# Fitting a nanobody to the strands of TusA

A site made mostly of β-strands poses an awkward chemical problem. Greasy and charged side chains lie next to one another, so a binder has to cover the former without burying the latter unpaired, while also satisfying any exposed backbone. The target here was TusA, the tRNA 5-methylaminomethyl-2-thiouridine synthase from Rickettsiella, and the binder was a 124-residue nanobody. All the structures and binding outcomes below were computed, and none was measured.

Target sequence: MNNRSVYNIHEDCELSGNTAKNSSTKNIYRLDARRLLCPLPVIRVQERVKQLNAGDILEVVCTDKGSLSDISAWCRVHGHHLVSSHSQQREIFMTVQVGSA

Starting nanobody: QVQLVESGGSLVQPGGSLRLSCAASGRTSSNRVEGWFRQAPGKEREFVAAIMWKLDAINYADSAKGRFTLSRDNTKNTVYLQMNSLKPDDTAVYYCAANQGPSLMLFLRRPDYWGQGTQVTVSS

Co-folded model of the target and the binder:
């Protein structure tokens, strides 16, 4: 039985120019939230994002299945962008771009 | 399938500059992660720099920060590694690598695709 993958690309529209403009200062951070149960992964994401700037990228890895839904909803409420998500071998990888405001 | 072809490896003097290119062909994803690893004689292969293609976001290893610049050309499906202030310790075979998915973490663990490598030698 194949691993069930959630491979959504959530960034569309504004294709012309937004991805290749004068941006050379996007910092990429990684957060390991494996083996944490709801609600700890989303709490850890909240805590880390407070330390980041608009435009920064945070990649999160979790093992709790509820974390994708929790983090996705949290991003929506707080104006952050869930750029992509992917599941592989019971790990869930999420890429969040910190919103501007 | 993705094929990666590196070019630009050469002999340079310490303090010199060199630009490596990696041209990707085949069915490439616009969401891929692509970047560079290197392997010096007698050492393990190590990460140098990678770009998350769609976000145009770049991550550098500590050894590369400040001296190397990764960039891309979407129209040529090509990634460039500009290397400045080269030191003898930078001597290695440089490998282009890629994953078709967007995860930097998975790329750093084990890239799915590799080029054949290009030799960079920095010597007096």
């Amino acid at each position: 039985m194949n691993n069930r993958s959630v491979y959504n690309i959530h960034e569309d529209c504004e294709l012309s120019g937004n991805t290749a403009k004068n941006s050379s200062t996007k910092n990429i951070y990684r957060l390991d939230a494996r083996r944490l149960l709801c609600p700890l992964p989303v709490i850890r994401v909240q805590e880390r994002v407070k330390q980041l700037n608009a435009g920064d990228i945070l990649e999160v890895v979790c093992t709790d299945k509820g974390s994708l839904s929790d983090i996705s909803a949290w991003c929506r409420v707080h104006g952050h962008h869930l750029v992509s998500s992917h599941s592989q071998q019971r790990e869930i990888f999420m890429t969040v771009q910190v919103g501007s405001a | 399938q993705v094929q990666l072809v590196e070019s630009g490896g050469s002999l340079v003097q310490p303090g010199g500059s060199l630009r490596l290119s990696c041209a990707a062909s085949g069915r490439t994803s616009s969401n891929r992660v692509e970047g560079w690893f290197r392997q010096a004689p007698g050492k393990e292969r190590e990460f140098v720099a990678a770009i998350m293609w769609k976000l145009d976001a770049i991550n550098y290893a500590d050894s590369a920060k400040g001296r190397f610049t990764l960039s891309r050309d979407n129209t040529k499906n090509t990634v460039y590694l500009q290397m400045n202030s080269l030191k003898p310790d930078d001597t290695a075979v440089y490998y282009c690598a890629a994953n078709q998915g967007p995860s930097l973490m998975l790329f750093l663990r084990r890239p799915d695709y590799w080029g054949q490598g290009t030799q960079v030698t920095v010597s007096s």

Numbering runs sequentially along each chain, with no antibody scheme applied. Each trial made one or two replacements in the best binder so far, called the reference.

## CDR3 and CDR2 against the strands

In trial 1, M105I yielded a binder predicted to grip the target more firmly than the reference, then the starting design. The CDR3 methionine had lain against target R30, E59, V60, V61 and F93. Isoleucine kept all but V60, along with a backbone hydrogen bond to E59. The pose shifted, trading some CDR3 contacts for backbone hydrogen bonds from binder I58 to target K26 and I28. The shorter, branched side chain may have let CDR2 settle against that strand. M105I was carried forward.

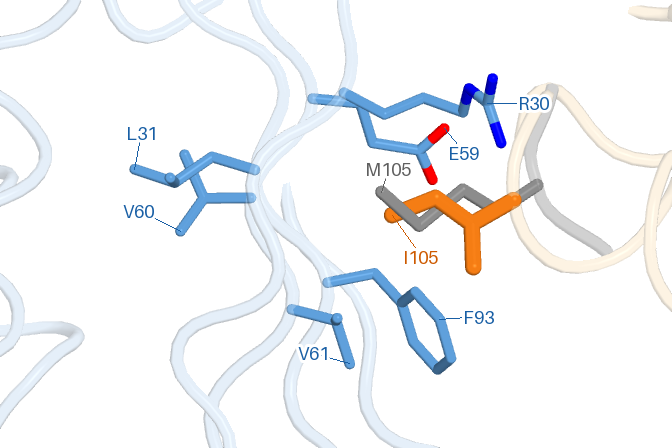
M105I with target R30, E59, V61 and F93; in the close-ups, old side chains are gray, new ones orange and target residues blue. Here and below, any dashes link polar atoms that lie close in one sampled model; the discussion ignores those that don't recur across predictions.

Trial 2 scored A57V+I105L against the reference, and its predicted binding was much worse. No reliable pose emerged. Binder A57 had nestled against target K26, I28 and I57, where valine would add bulk, while leucine would move the branch point at 105. Either could have spoiled the fit.

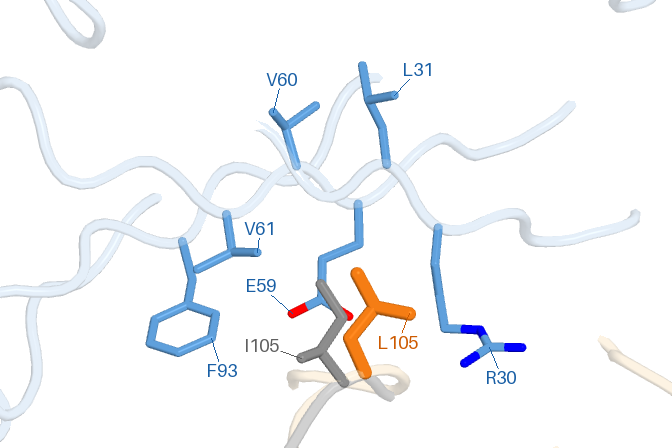
I105L laid onto the earlier pose, with target R30, E59, V61 and F93.

Trial 3 put N59F on the binder, and predicted affinity fell far below the reference. The CDR2 asparagine had hydrogen-bonded to the backbone of target I28, which a phenylalanine side chain cannot do. That loss, or the ring's bulk, may explain why the variant could not be placed with confidence.

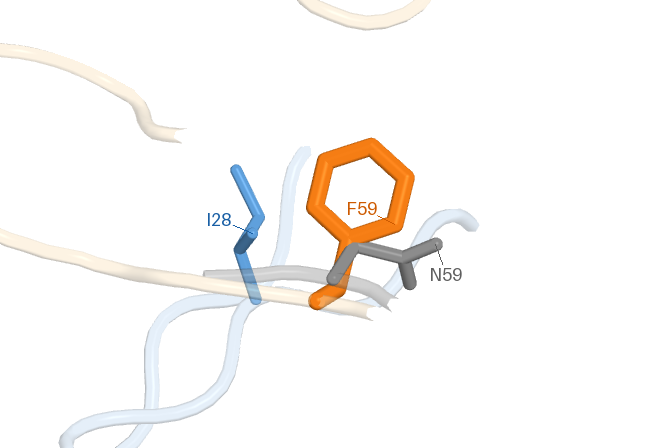
N59F laid onto the earlier pose, beside target I28.

With L55I+I105W in trial 4, the binder was predicted to grip much worse, and its position was uncertain. Binder L55 had covered target I57 and V83 and bonded to K26 through its backbone. Tryptophan looked large for the space at 105, but the altered branching at 55 could also have mattered.

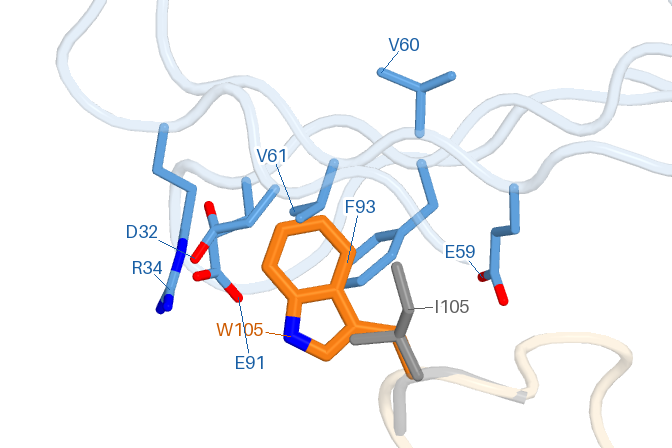
I105W laid onto the earlier pose, with target R34, E59, V61 and F93.

## Along the K26–I28 edge and across to F93

Judged against the reference, the predicted hold of I58T in trial 5 was firmer. Binder I58 had touched target T25 and paired its backbone with K26 and I28. Threonine gave up T25, kept the pairing and added a side-chain hydrogen bond to the K26 backbone. It retained the β-branching that suits strands, and its hydroxyl plausibly supplied the gain. I58T joined the reference.

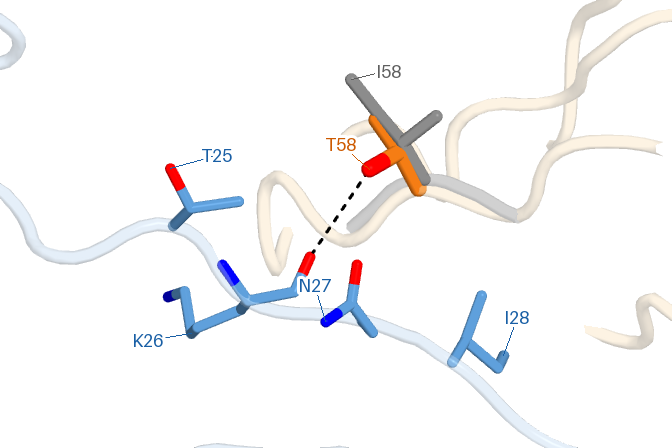
I58T beside target T25, K26, N27 and I28.

In trial 6, N31D+A57L gave a binder expected to grip far less firmly than the reference. Binder N31 in CDR1 had grazed target I9, whereas aspartate made no lasting contact. L57 met the same target residues as alanine, but the pose moved and binder L55 and T58 lost their hydrogen bonds to target K26. Leucine may have wedged that edge open, although the new charge at 31 could not be excluded.

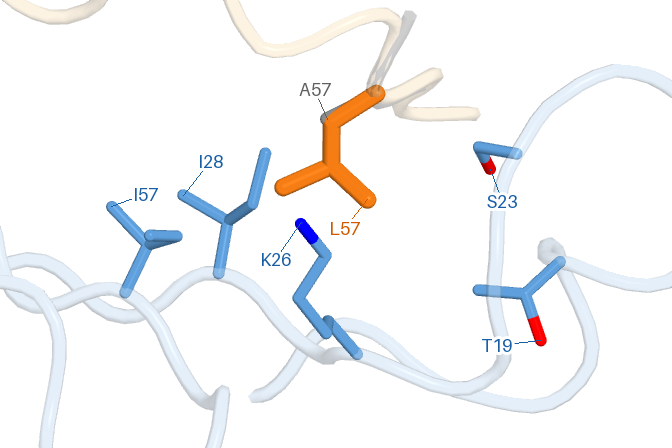
A57L with target K26, I28 and I57, the old binder laid onto the new pose.

S103N was compared with the reference in trial 7, and its computed binding was much worse. Like the CDR3 serine, asparagine hydrogen-bonded to target E59, and it also reached H86 and F93. Binder T58 lost its side-chain bond to target K26, but other contacts appeared, so the size of the drop went unexplained.

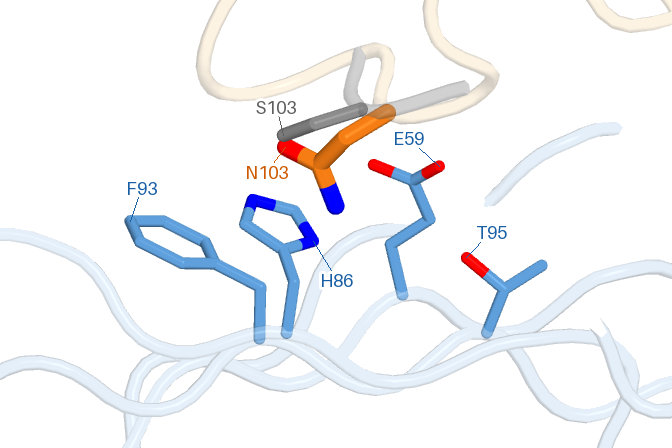
S103N with target E59, H86, F93 and T95.

Trial 8 made K54L+T58I, and predicted affinity decreased relative to the reference. Binder K54 in CDR2 had only brushed target I9, E11 and L15, and leucine found no stable partner. Isoleucine at 58 kept the backbone pairing but lacked the hydroxyl that had bonded to target K26. The pair could not show which loss counted.

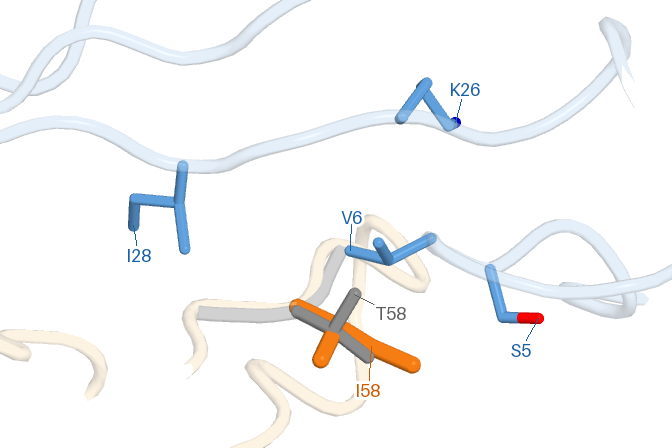
T58I with target K26 and I28, the old binder laid onto the new pose.

With L106E in trial 9, the modelled grip was much worse. The CDR3 leucine had rested on target F93. Glutamate still touched that ring, but the binder adopted a different pose. A carboxylate is costly to strip of water, and an aromatic face probably offered little in return.

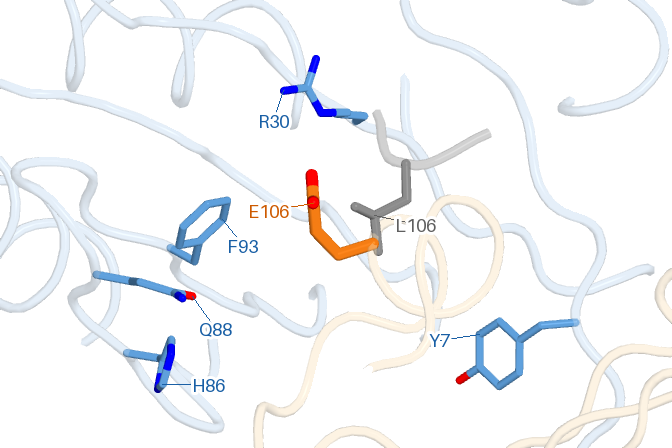
L106E with target R30, H86, Q88 and F93.

## The I57–V83 patch and its surroundings

Against the reference, N31M+L55F in trial 10 had a firmer predicted hold. Methionine made a real contact with target I9, which asparagine had only skimmed. F55 kept target I57 and V83 and extended to Q97, while binder M52 gained target T95. The hydrogen bonds to target K26 from the backbone at 55 and the T58 side chain disappeared. Broader nonpolar coverage presumably outweighed them, though neither replacement was tested alone. Both were kept.

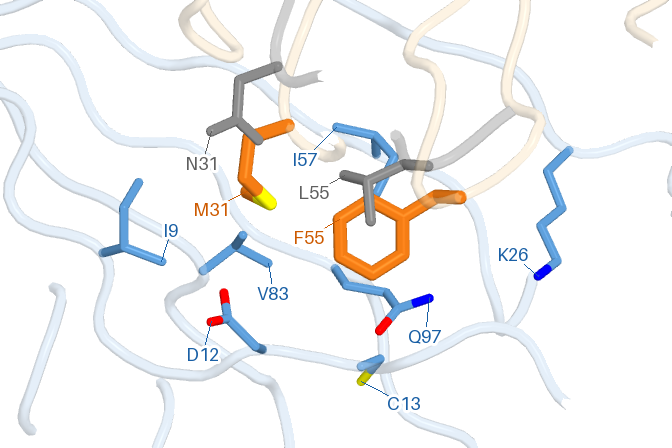
N31M and L55F with target I9, K26, I57, V83 and Q97.

In trial 11, A57Y+S103A produced a binder predicted to grip far less firmly than the reference, with no trustworthy pose. Tyrosine put a large ring where binder A57 had sat against target K26 and I28, and alanine removed the hydroxyl that had bonded to target E59. Their effects could not be separated.

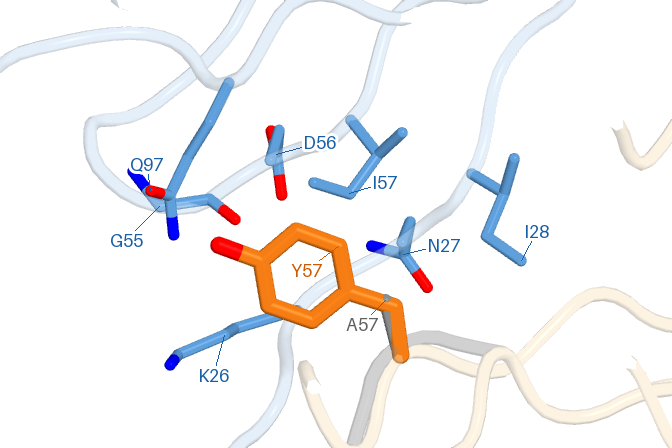
A57Y laid onto the earlier pose, with target K26, N27, I28 and I57.

Trial 12 scored T58I alone, and its predicted binding was about equivalent to the reference. Both residues paired their backbone with target K26 and I28. Threonine's extra hydrogen bond had already vanished in trial 10, which may be why its earlier advantage no longer showed. T58 stayed.

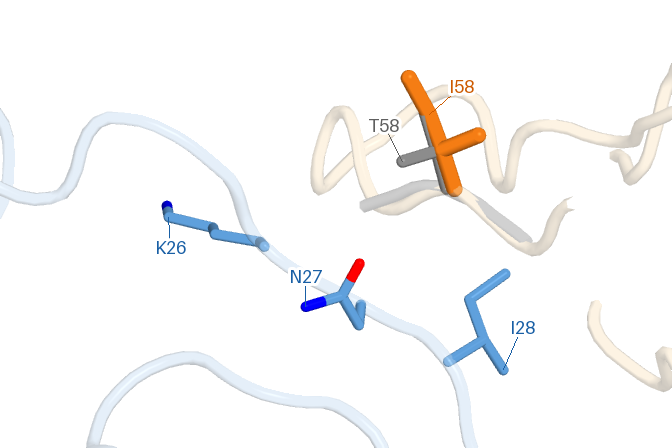
T58I beside target K26, N27 and I28.

Trial 13 introduced A57V+I105R, and expected affinity dropped far below the reference. The complex could not be modelled reliably. Arginine would bring a long, charged side chain to target V61 and F93, close to the like-charged R30. However, valine again added bulk at binder position 57, so the cause remained ambiguous.

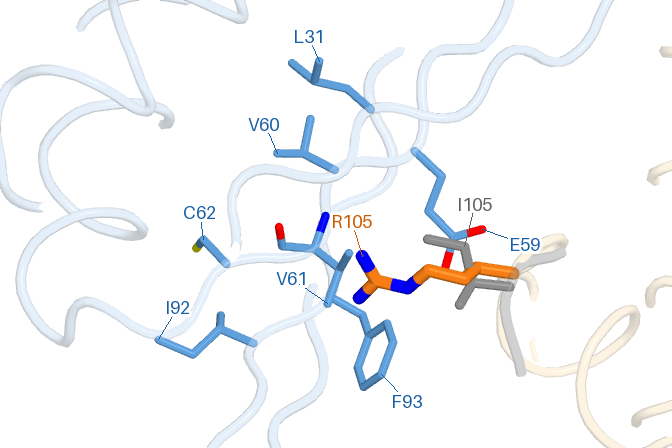
I105R laid onto the earlier pose, with target E59, V60, V61 and F93.

## The target's N-terminal stretch and the face under CDR3

With K54L alone in trial 14, the binder was predicted to grip worse. Lysine had lightly touched target E14, whereas leucine met S16 and formed a backbone hydrogen bond with G17. The new contacts did not explain the decline. Lysine may have offered a loose attraction to this acidic stretch, which would also fit trial 8.

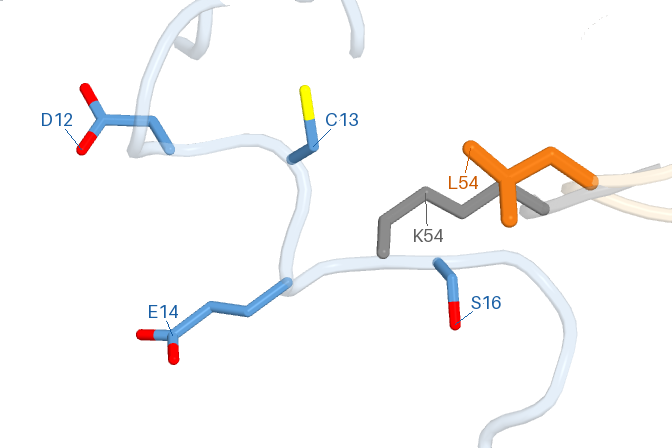
K54L with target D12, C13, E14 and S16.

Measured against the reference by prediction, L104W+D112E in trial 15 held more loosely. Tryptophan reproduced leucine's contacts with target I28 and R30 and its backbone bond to E59, so the extra bulk found no new partner. Glutamate lost the faint contact between binder D112 and target N2. Neither CDR3 change clearly accounted for the result.

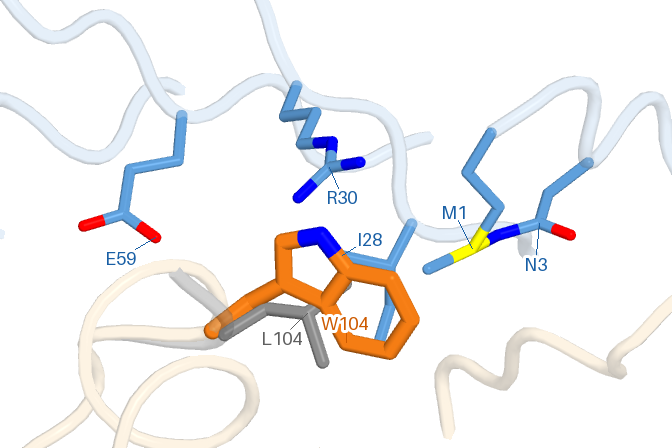
L104W with target M1, I28, R30 and E59.

In trial 16, S103Y yielded a binder expected to grip about as firmly as the reference. Tyrosine gave up the bond to target E59, but hydrogen-bonded to S84 and the S85 backbone and lay against H86 and F93. As the pose shifted, binder M31 left target I9, and binder P102 exchanged Y7 for S84 and T95. Gains and losses apparently cancelled, and serine was retained. Size alone was therefore unlikely to explain the S103N result.

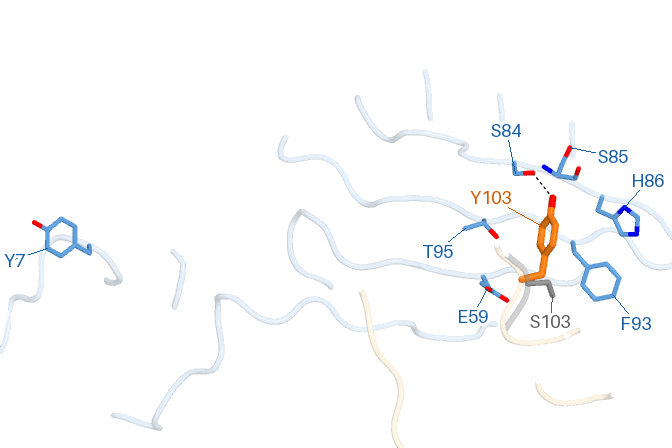
S103Y with target E59, S84, S85, H86 and F93.

Trial 17 set M52V+R110W against the reference, and its computed binding was much worse. Binder M52 in CDR2 had spanned target I28, I57 and T95, but valine reached only I28. Position 110 merely swapped a glancing contact with target M1 for one with Q88. Lost coverage at 52 seemed the likelier cause, although it was not isolated.

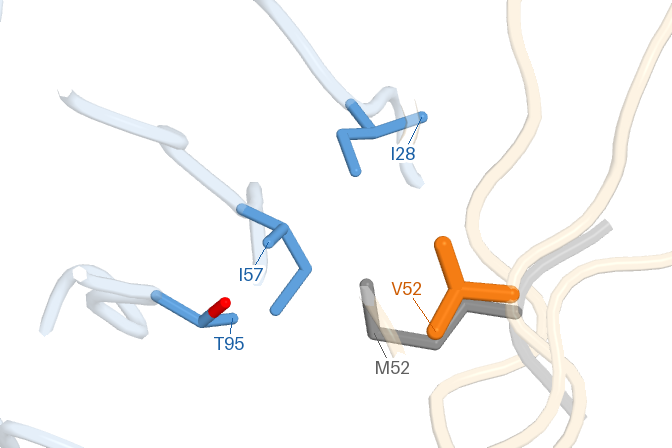
M52V with target I28, I57 and T95.

Trial 18 placed R109H on the binder, and predicted affinity fell far below the reference. The CDR3 arginine had formed a salt bridge with target E91, despite sitting near the positive R34. Histidine, shorter and mostly neutral, kept no steady contact. The bridge was apparently worth much more than any relief from repulsion.

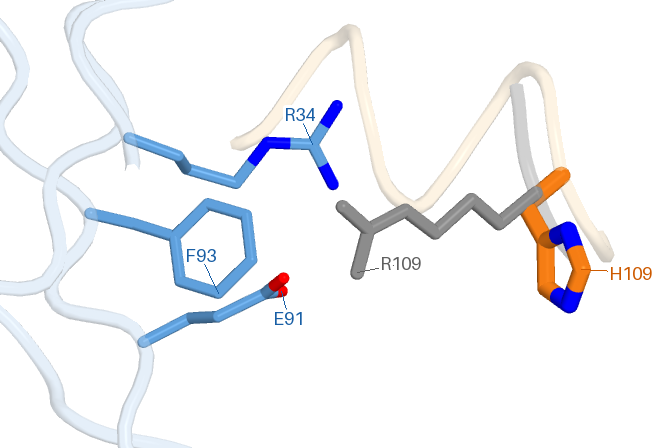
R109H with target R34, E91 and F93.

With N59R in trial 19, the modelled grip was worse than that of the reference. Arginine preserved the hydrogen bond to the target I28 backbone and also leaned on that residue, but brought its charge close to target R30. The pose shifted, pulling binder M31 off target I9 and binder P102 off Y7. Repulsion was a plausible cause, and the surviving bond may explain why the penalty was milder than for N59F.

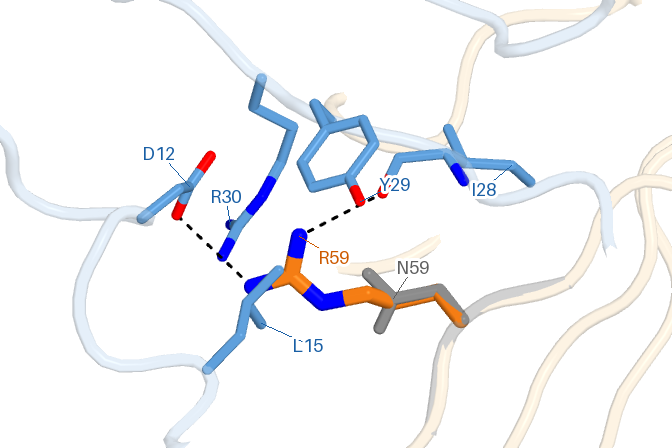
N59R with target I28, Y29 and R30, the old binder laid onto the new pose.

## What the target asked of a binder

The best design came from trial 10 and carried N31M+L55F+I58T+M105I. It was predicted to bind far better than the starting nanobody, and its interface was modelled with confidence.

Final nanobody: QVQLVESGGSLVQPGGSLRLSCAASGRTSSMRVEGWFRQAPGKEREFVAAIMWKFDATNYADSAKGRFTLSRDNTKNTVYLQMNSLKPDDTAVYYCAANQGPSLILFLRRPDYWGQGTQVTVSS

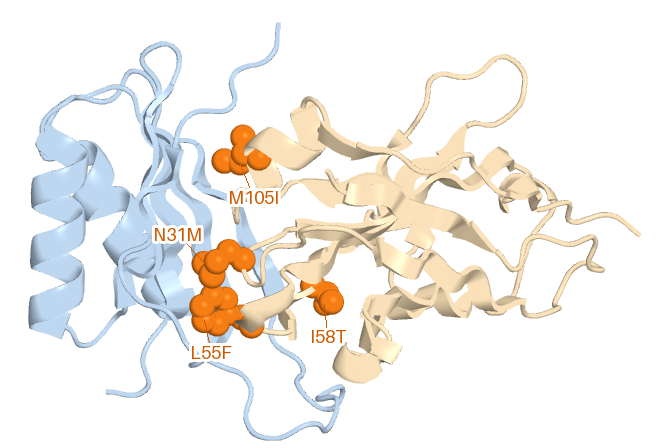
The final complex, with the target pale blue, the binder pale orange and side chains that differ from the start as orange spheres.

In CDR3, the predictions favored isoleucine over methionine at 105, against target R30, E59, V61 and F93, with leucine at 106 on F93 and arginine at 109 reaching E91. The backbone at binder positions 104 and 105 bonded to target E59. Position 103 accepted serine or tyrosine, which found different polar partners, but not asparagine.

In CDR2, they favored backbone pairing from position 58 to target K26 and I28, with threonine or isoleucine serving equally in the final background. Asparagine at 59 bonded to the target I28 backbone, and lysine was preferred to leucine at 54. Nonpolar coverage came from binder M52 and F55 around target I57, and from binder M31 in CDR1 on target I9, although the evidence for each came from paired replacements.

The clearest things to avoid, by these predictions, were glutamate at 106, histidine at 109, and phenylalanine or arginine at 59. Every variant that enlarged binder A57, or put leucine, tryptophan or arginine at 105, also fared far worse. Each carried another replacement, so keeping alanine and isoleucine there was the cautious reading.